Designing a nanobody against a bacterial four helix bundle protein

The target, a bacterial four helix bundle protein or one domain of it: MKTFRDLKVWQKAHQLVIGVYKITKKFPSEERFGLTSQIRRSAASIPTNIVEGFKRRSNKEFAYFLNIADSSLEETKYHLILALDLGNINQKEYDELDEICSEIGRMLCGLQAKLKANTVSST

The starting nanobody, numbered sequentially along its chain: QVQLQESGGGLVQPGGSLRLSCAASGSISSIYYMGWYRQTPGNQRELVATISSKGFTYYADSLKGRFTISRENAENTVYLQMNSLKPEDTAIYYCKYYIKGGDGRIRPYWGQGTQVTVSS

Structure prediction before any mutation:
């Protein structure tokens, strides 16, 4: 891999961030410092931590940052349900973004497993 | 065929406390979101508090820390601890879950509601 842009998980995380910014443009102004701010922050944290981990020298450190990215993904998934529940997004918008979240989750899980196998035996 | 059952409502004096619970039963695959809502006559249901399967929480601003949402992981149960109750907290309280079905789609389920009355 030459750069973090070659990681499929980063590409999907970037796609999610774009989608979140697009749908949150229509959120009510009273959510500007509430849900809008929170979901954009948690979504943007995913690719940010992938990049931070990718630049590390060890697989252990890379896996650490991928774990932070995974936590931010779970927070984003929760914010999407909340947005659906409050009526800020419809079911179709939720389904599209949630599928992207699920793809990222599977990729993070697979990458973390590979890094763990290459670093230290399970004991 | 998911069923939600609320309990713990009732009559309480101002300043008192109640603990609501909501248990889910039936064909449940994955619960993603559990929440409490309340409704007064002539008004829409309003969100009180929510909690995710991973413990992320959200509270309506008007509660000022008087209510606490929690869950019991093994029992598909969500709780609402209501302290320092005020007459304006009088409402029907509903629980709501979002559950992923066998077809992979997330769907909401409502309980039937439990009355909370705060009266001197």
């Amino acid at each position: 891999m030459k750069t973090f842009r070659d990681l499929k998980v980063w590409q999907k995380a970037h796609q999610l961030v774009i989608g979140v910014y697009k749908i949150t443009k229509k959120f009510p102004s009273e959510e500007r410092f509430g849900l809008t701010s929170q979901i954009r922050r948690s979504a943007a944290s995913i690719p940010t931590n992938i990049v931070e981990g990718f630049k590390r020298r060890s697989n252990k450190e890379f896996a650490y940052f991928l774990n932070i990215a995974d936590s931010s993904l779970e927070e984003t998934k929760y914010h999407l349900i909340l947005a659906l529940d409050l009526g800020n997004i419809n079911q179709k918008e939720y389904d599209e973004l949630d599928e992207i979240c699920s793809e990222i989750g599977r990729m993070l899980c697979g990458l973390q497993a590979k890094l763990k196998a290459n670093t230290v035996s399970s004991t | 065929q998911v069923q939600l059952q609320e309990s713990g409502g009732g009559l309480v004096q101002p300043g008192g406390s109640l603990r609501l619970s909501c248990a889910a039963s039936g064909s449940i695959s994955s619960i993603y979101y559990m929440g409490w809502y309340r409704q007064t006559p002539g008004n829409q249901r309003e969100l009180v508090a929510t909690i995710s399967s991973k413990g992320f929480t959200y509270y309506a601003d008007s509660l000022k820390g008087r209510f606490t949402i929690s869950r019991e992981n093994a029992e598909n149960t969500v709780y609402l601890q209501m302290n320092s109750l005020k007459p304006e907290d009088t409402a029907i309280y509903y629980c709501k879950y979002y559950i992923k079905g066998g077809d992979g789609r997330i769907r909401p389920y409502w309980g039937q509601g439990t009355q909370v009355t705060v009266s001197s």

All structures here are computed rather than measured, and every verdict on binding is a prediction drawn from a modeled interface.

With the starting nanobody as the baseline, what does the replacement F56N in its CDR2 loop do?

Result: It is predicted to diminish binding sharply. The binder's F56 lies against the target's E74, E75 and Y78, while the asparagine variant cannot be placed reliably on the target. Asparagine is short and polar, and may lack the reach to cover the surface that the ring covers.

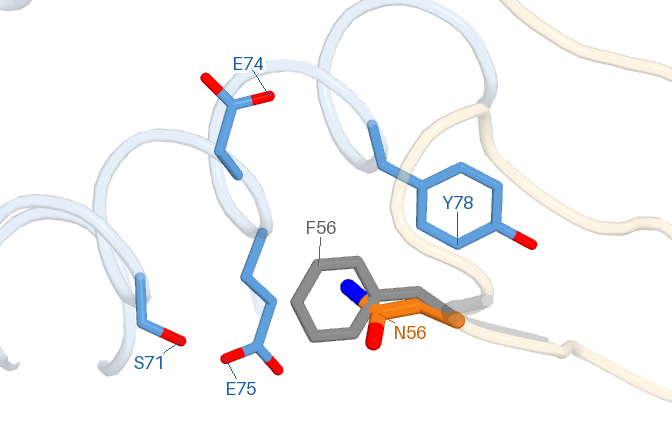
F56N near target S71, E74, E75 and Y78, with the variant laid onto the earlier pose, the old side chain gray, the new one orange and target residues blue. Only one of the repeated predictions is pictured each time, with dashes for its possible hydrogen bonds; the text follows the consensus of the predictions, so the two can differ.

How does the baseline respond to Y33I in CDR1 together with Y98D in CDR3?

Result: This variant is predicted to bind far worse. In the baseline, both tyrosines touch the target's I81 and D85 and hydrogen-bond to D85, and Y33 also meets target Y78 and L82. The variant has no dependable bound arrangement. Both hydroxyls are gone and a negative charge arrives near D85, a plausible source of repulsion, though the two replacements cannot be judged separately.

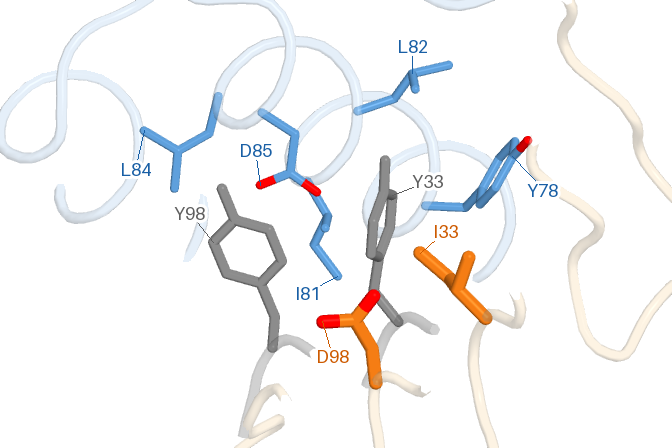
Y33I and Y98D beside target Y78, I81, L82, L84 and D85.

What about I106H, in the binder's CDR3?

Result: Binding is predicted to diminish. Isoleucine rests against the target's I81 and Y94, whereas histidine finds no lasting partner, and the binder's Y33 also loses its close fit against target D85. A flat, polar ring may suit this spot less well than a branched side chain.

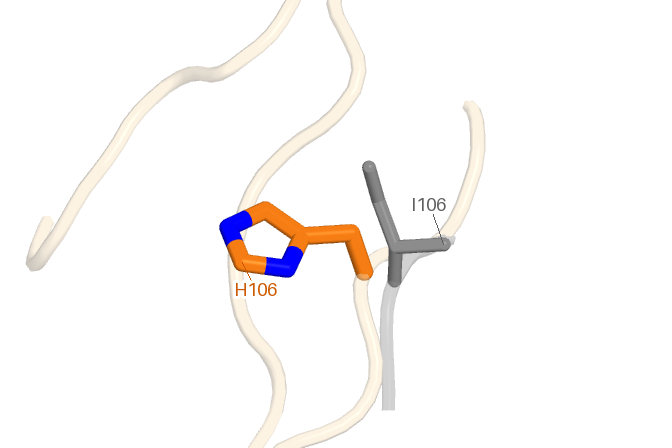
I106H, with the old binder laid onto the new pose and no target residue close enough to draw.

What happens when Y32I in CDR1 accompanies F56M?

Result: The pair is predicted to boost binding, and this variant becomes the baseline. The binder's Y32 touches target I81, while I32 reaches both I81 and K77. M56 lies along target E75 and H79, where F56 met E74, E75 and Y78. Elsewhere, the binder's Y58 gains target L86 but loses a backbone hydrogen bond to Y78, and the binder's Y33 and I106 loosen against target D85 and I81, respectively. Nonaromatic hydrophobic side chains may settle more easily against these helices, but neither replacement earns the credit alone.

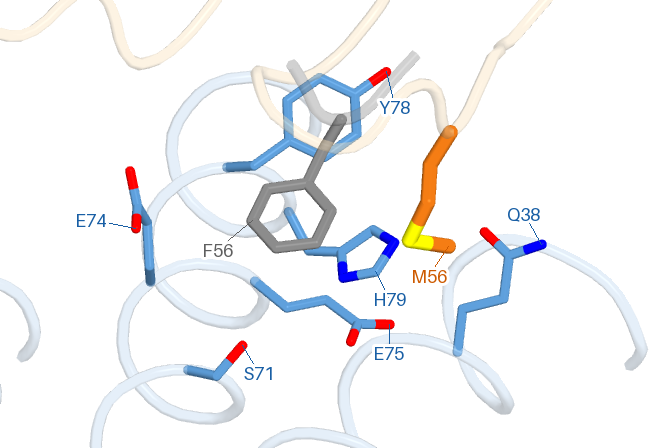
F56M among target Q38, S71, E74, E75, Y78 and H79.

How do I32M, T50L and M56Y fare on this new baseline?

Result: Together they are predicted to diminish binding greatly. The baseline has I32 against target K77 and I81, M56 against target E75 and H79, and CDR2's T50 touching and hydrogen-bonding to target Y78. No convincing complex emerges for the variant. Leucine cannot make threonine's hydrogen bond and could crowd Y78, although either of the other replacements may contribute.

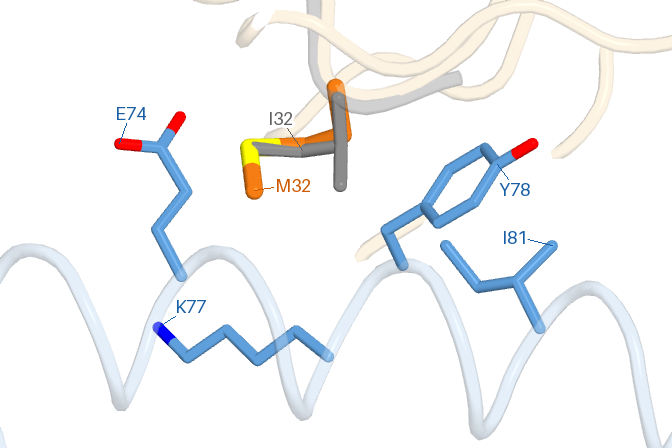
I32M near target E74, K77, Y78 and I81, with the variant laid onto the earlier pose.

What follows from S52D, in CDR2?

Result: The nanobody is predicted to bind much worse. Its small S52 sits against the target's Y78, and with aspartate there the binding position becomes uncertain. A larger, charged group is probably costly to bury against an aromatic ring, especially near the target's acidic E74 and E75.

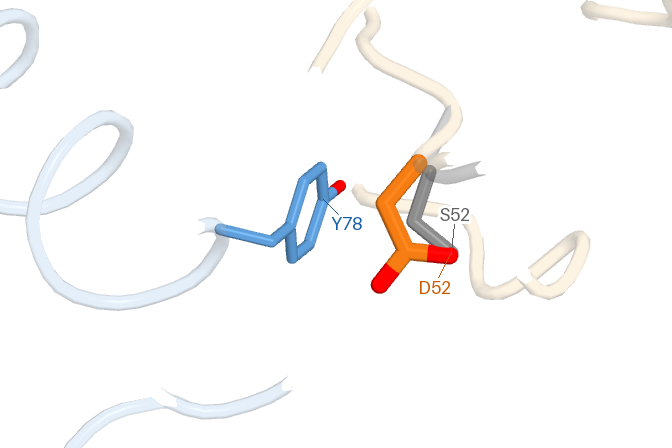
S52D beside target Y78, with the variant laid onto the earlier pose.

What if the binder receives I106T?

Result: Threonine is predicted to boost binding, and it is carried into the baseline. Going into this variant, I106 only grazes the target's K77, I81, Y94 and D98. T106 hydrogen-bonds to K77 and makes a backbone hydrogen bond with D98. Nearby, the binder's D103 and G104 gain backbone hydrogen bonds with target R106 and K77, respectively. The binder's Y37 closes in on target D85, while its Y98 lets go of D85 and its I32 leaves target I81. Threonine keeps isoleucine's branched shape and adds a hydroxyl, which may anchor the loop in a way the bulkier histidine cannot.

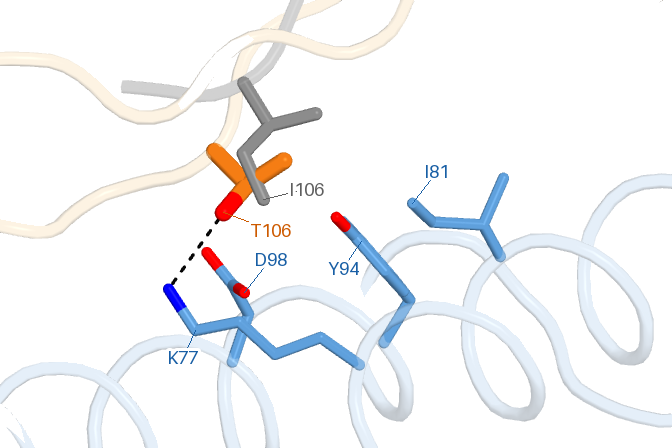
I106T among target K77, I81, Y94 and D98.

Where does the combination of I32G, Y98F and G104N lead?

Result: Predicted binding is far worse. The binder's I32, which now lies against target E74, K77 and Y78, gives way to a glycine with no persistent contact. F98 meets target I81 just as Y98 does. N104 keeps glycine's backbone hydrogen bond to target K77, loses the one to S102 and touches target G105. The binder's Y33, M56 and D103 also lose contacts with target L82, E75 and R106, respectively. Removing the side chain at position 32 is a likely cost, but it is not tested alone.

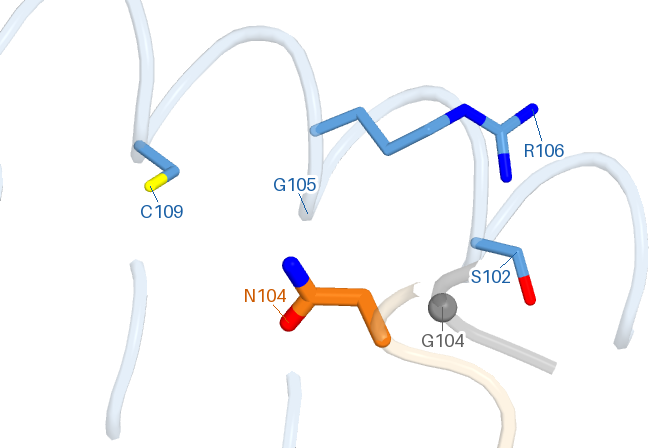
G104N near target S102, G105, R106 and C109.

What is the effect of S53N, in CDR2?

Result: Binding is predicted to stay about the same, so the baseline keeps serine. Both side chains hydrogen-bond to the target's E74, suggesting that either small polar donor serves here.

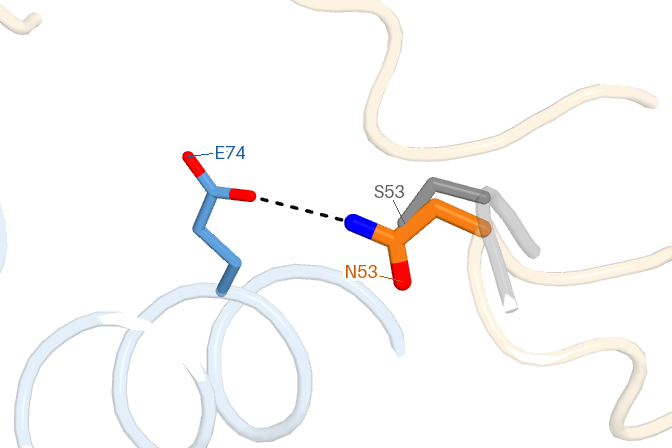
S53N beside target E74.

How does a variant do with S30W in CDR1, plus K96Y and R105K in CDR3?

Result: It is predicted to bind much worse. In the baseline, S30 only brushes target E74, and K96 forms a salt bridge with target D85. The binder's R105 makes salt bridges with target D95, D98 and E99, lies against E99 and S102, and shares a backbone hydrogen bond with S102. The variant finds no reliable position. Tyrosine removes the charge facing D85, and lysine is less able than arginine's broad head to engage several acids at once. Either could matter, as could the bulk of tryptophan.

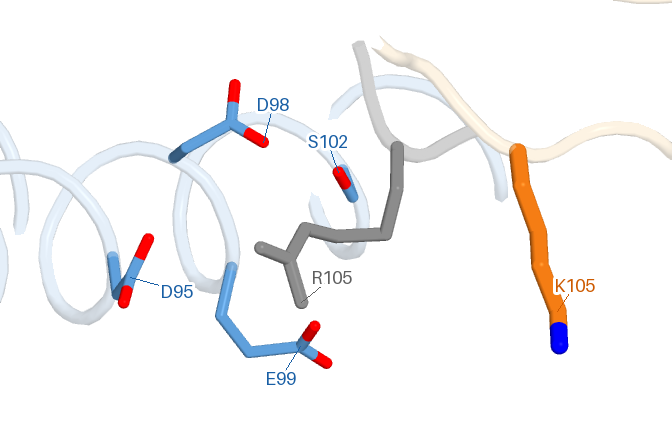
R105K near target D95, D98, E99 and S102, with the variant laid onto the earlier pose.

What comes of pairing M56Q with D103N?

Result: Little change in binding is predicted, and the baseline stands. The binder's M56 fits against target E75, Y78 and H79, which Q56 only skims. N103 keeps the backbone hydrogen bond to target R106, a bond that needs no particular side chain. Glutamine's acceptance suggests that length may matter more than polarity at position 56, although the partner replacement and the different baseline cloud any comparison with F56N.

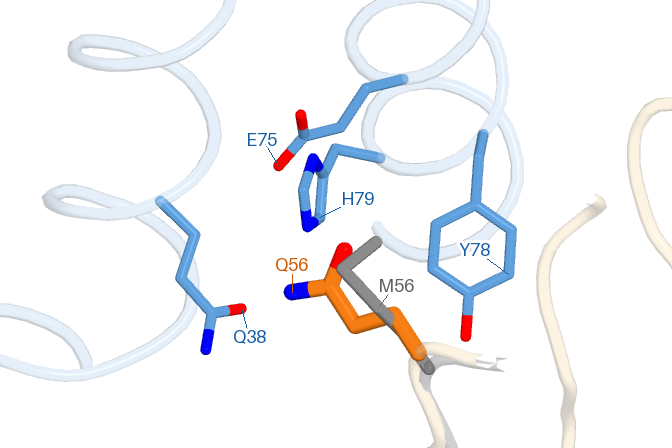
M56Q among target Q38, E75, Y78 and H79.

And Y33K together with D103Q?

Result: These are predicted to diminish binding steeply. The binder's K33 still touches target Y78 and I81, loses L82, and turns tyrosine's hydrogen bond with D85 into a salt bridge. Q103 retains the backbone bond to target R106 and adds close contact with it. The binder's T106 gains a hydrogen bond to target D98, but its I32, L47 and M56 lose target E74, L86 and H79, respectively. Burying lysine's charge in a hydrophobic patch may cost more than the salt bridge returns, though Q103 could share the blame.

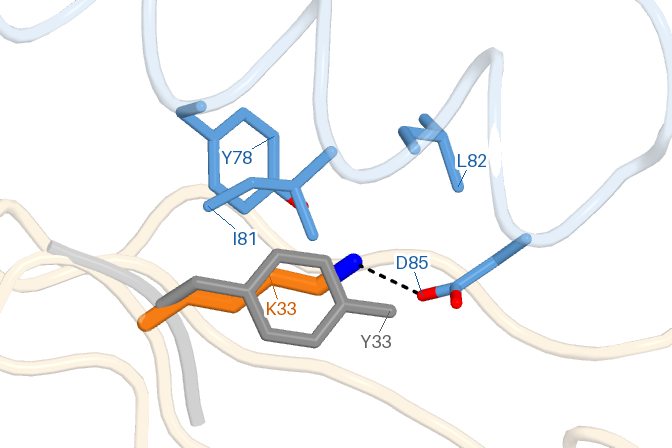
Y33K beside target Y78, I81, L82 and D85.

What does the binder make of S30K?

Result: The variant is predicted to bind about as well as the baseline, and is not kept. Where serine hardly reaches the target's E74, lysine lies against it and forms a salt bridge. Such a pair at the edge of an interface may gain little, since water already satisfies both charges.

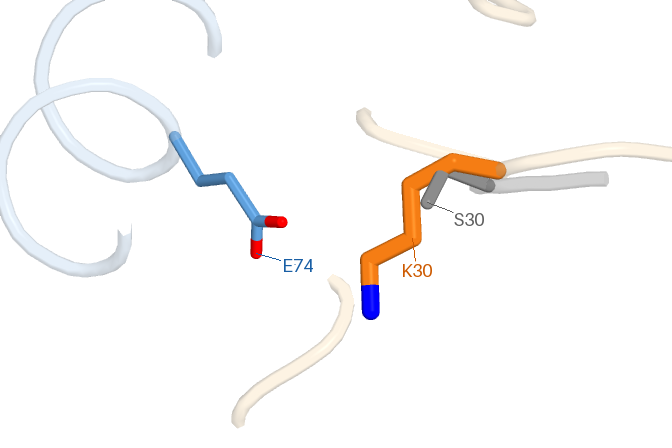
S30K beside target E74.

What happens with S30R and Y33L in CDR1, along with K54R in CDR2?

Result: This variant is predicted to bind better, and all three replacements enter the baseline. R30 forms a salt bridge with target E74, which serine only brushes. L33 keeps target Y78 and I81 while giving up L82 and the hydrogen bond to D85. R54 hydrogen-bonds to target S71, which K54 scarcely reaches. The binder's I32 regains target I81, its Y98 again hydrogen-bonds to D85, and its R105 settles against target D98. Meanwhile the binder's M56 loses target H79, and its G104 loses the bond to target S102. Leucine may suit the hydrophobic patch while Y98 takes over at D85, but the gain belongs to the group.

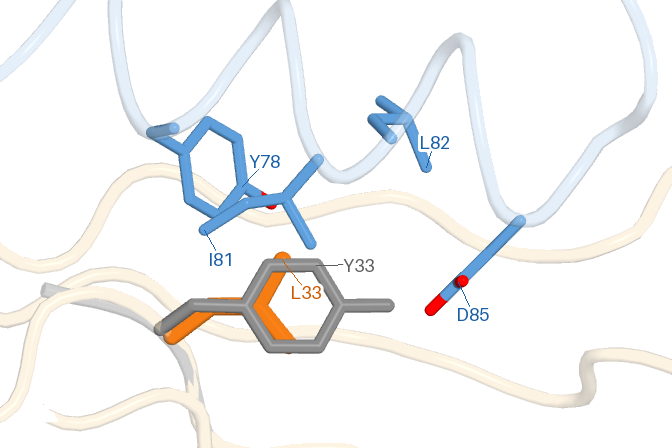
Y33L beside target Y78, I81, L82 and D85.

How do S52A, R54S and Y58W, all in CDR2, compare?

Result: Predicted binding is essentially unchanged, and the baseline stays. A52 sits against target Y78 as serine does, and W58 covers target L82 and L86 as tyrosine does. S54 loses arginine's hydrogen bond to target S71, while the binder's M56 recovers target H79. Unless the effects cancel, position 52 seems to need smallness more than a hydroxyl, and the bond to S71 seems dispensable.

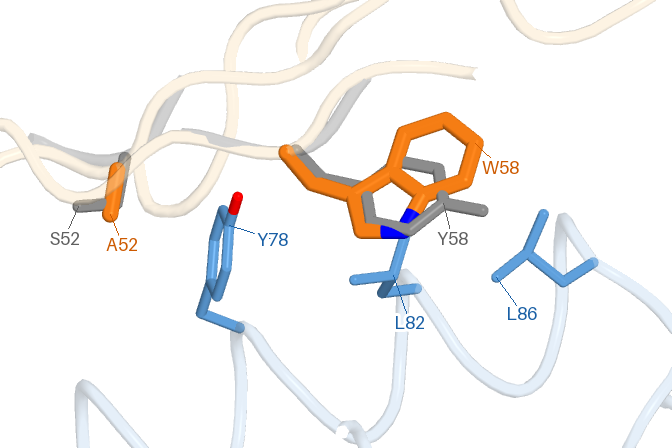
Y58W and S52A near target Y78, L82 and L86.

The best design overall carries S30R, Y32I, Y33L, K54R, F56M and I106T. It is predicted to bind far better than the starting nanobody, with a confidently modeled interface.

Its sequence: QVQLQESGGGLVQPGGSLRLSCAASGSISRIILMGWYRQTPGNQRELVATISSRGMTYYADSLKGRFTISRENAENTVYLQMNSLKPEDTAIYYCKYYIKGGDGRTRPYWGQGTQVTVSS

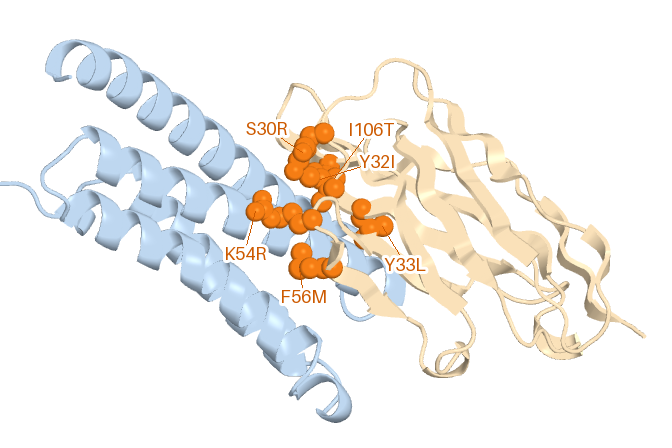
The whole final complex, with the target pale blue, the binder pale orange and side chains that differ from the start as orange spheres.

So what does this target want from a binder? The predictions favor covering its helical patch of Y78, I81, L82 and L86 with hydrophobic side chains: isoleucine at binder position 32, leucine at 33 and 47, and aromatic rings at 58 and 98. Against target Y78, they favor a small uncharged residue at 52, the hydrogen-bonding T50 and a long side chain such as methionine at 56.

Around that patch, the favored design matches the target's polar groups. The binder's K96, Y37 and Y98 meet target D85, its R105 spans target D95, D98 and E99, and its compact T106 bonds to target K77 and D98. Binder positions 30, 53, 54 and 103 appear more forgiving.

The predictions argue against aspartate at 52, asparagine at 56 and histidine at 106. Less certainly, since these come only in combinations, they discourage glycine at 32, charge at 33 or 98, bulk at 50, and replacing K96 or R105. An extra salt bridge does not by itself promise better predicted binding.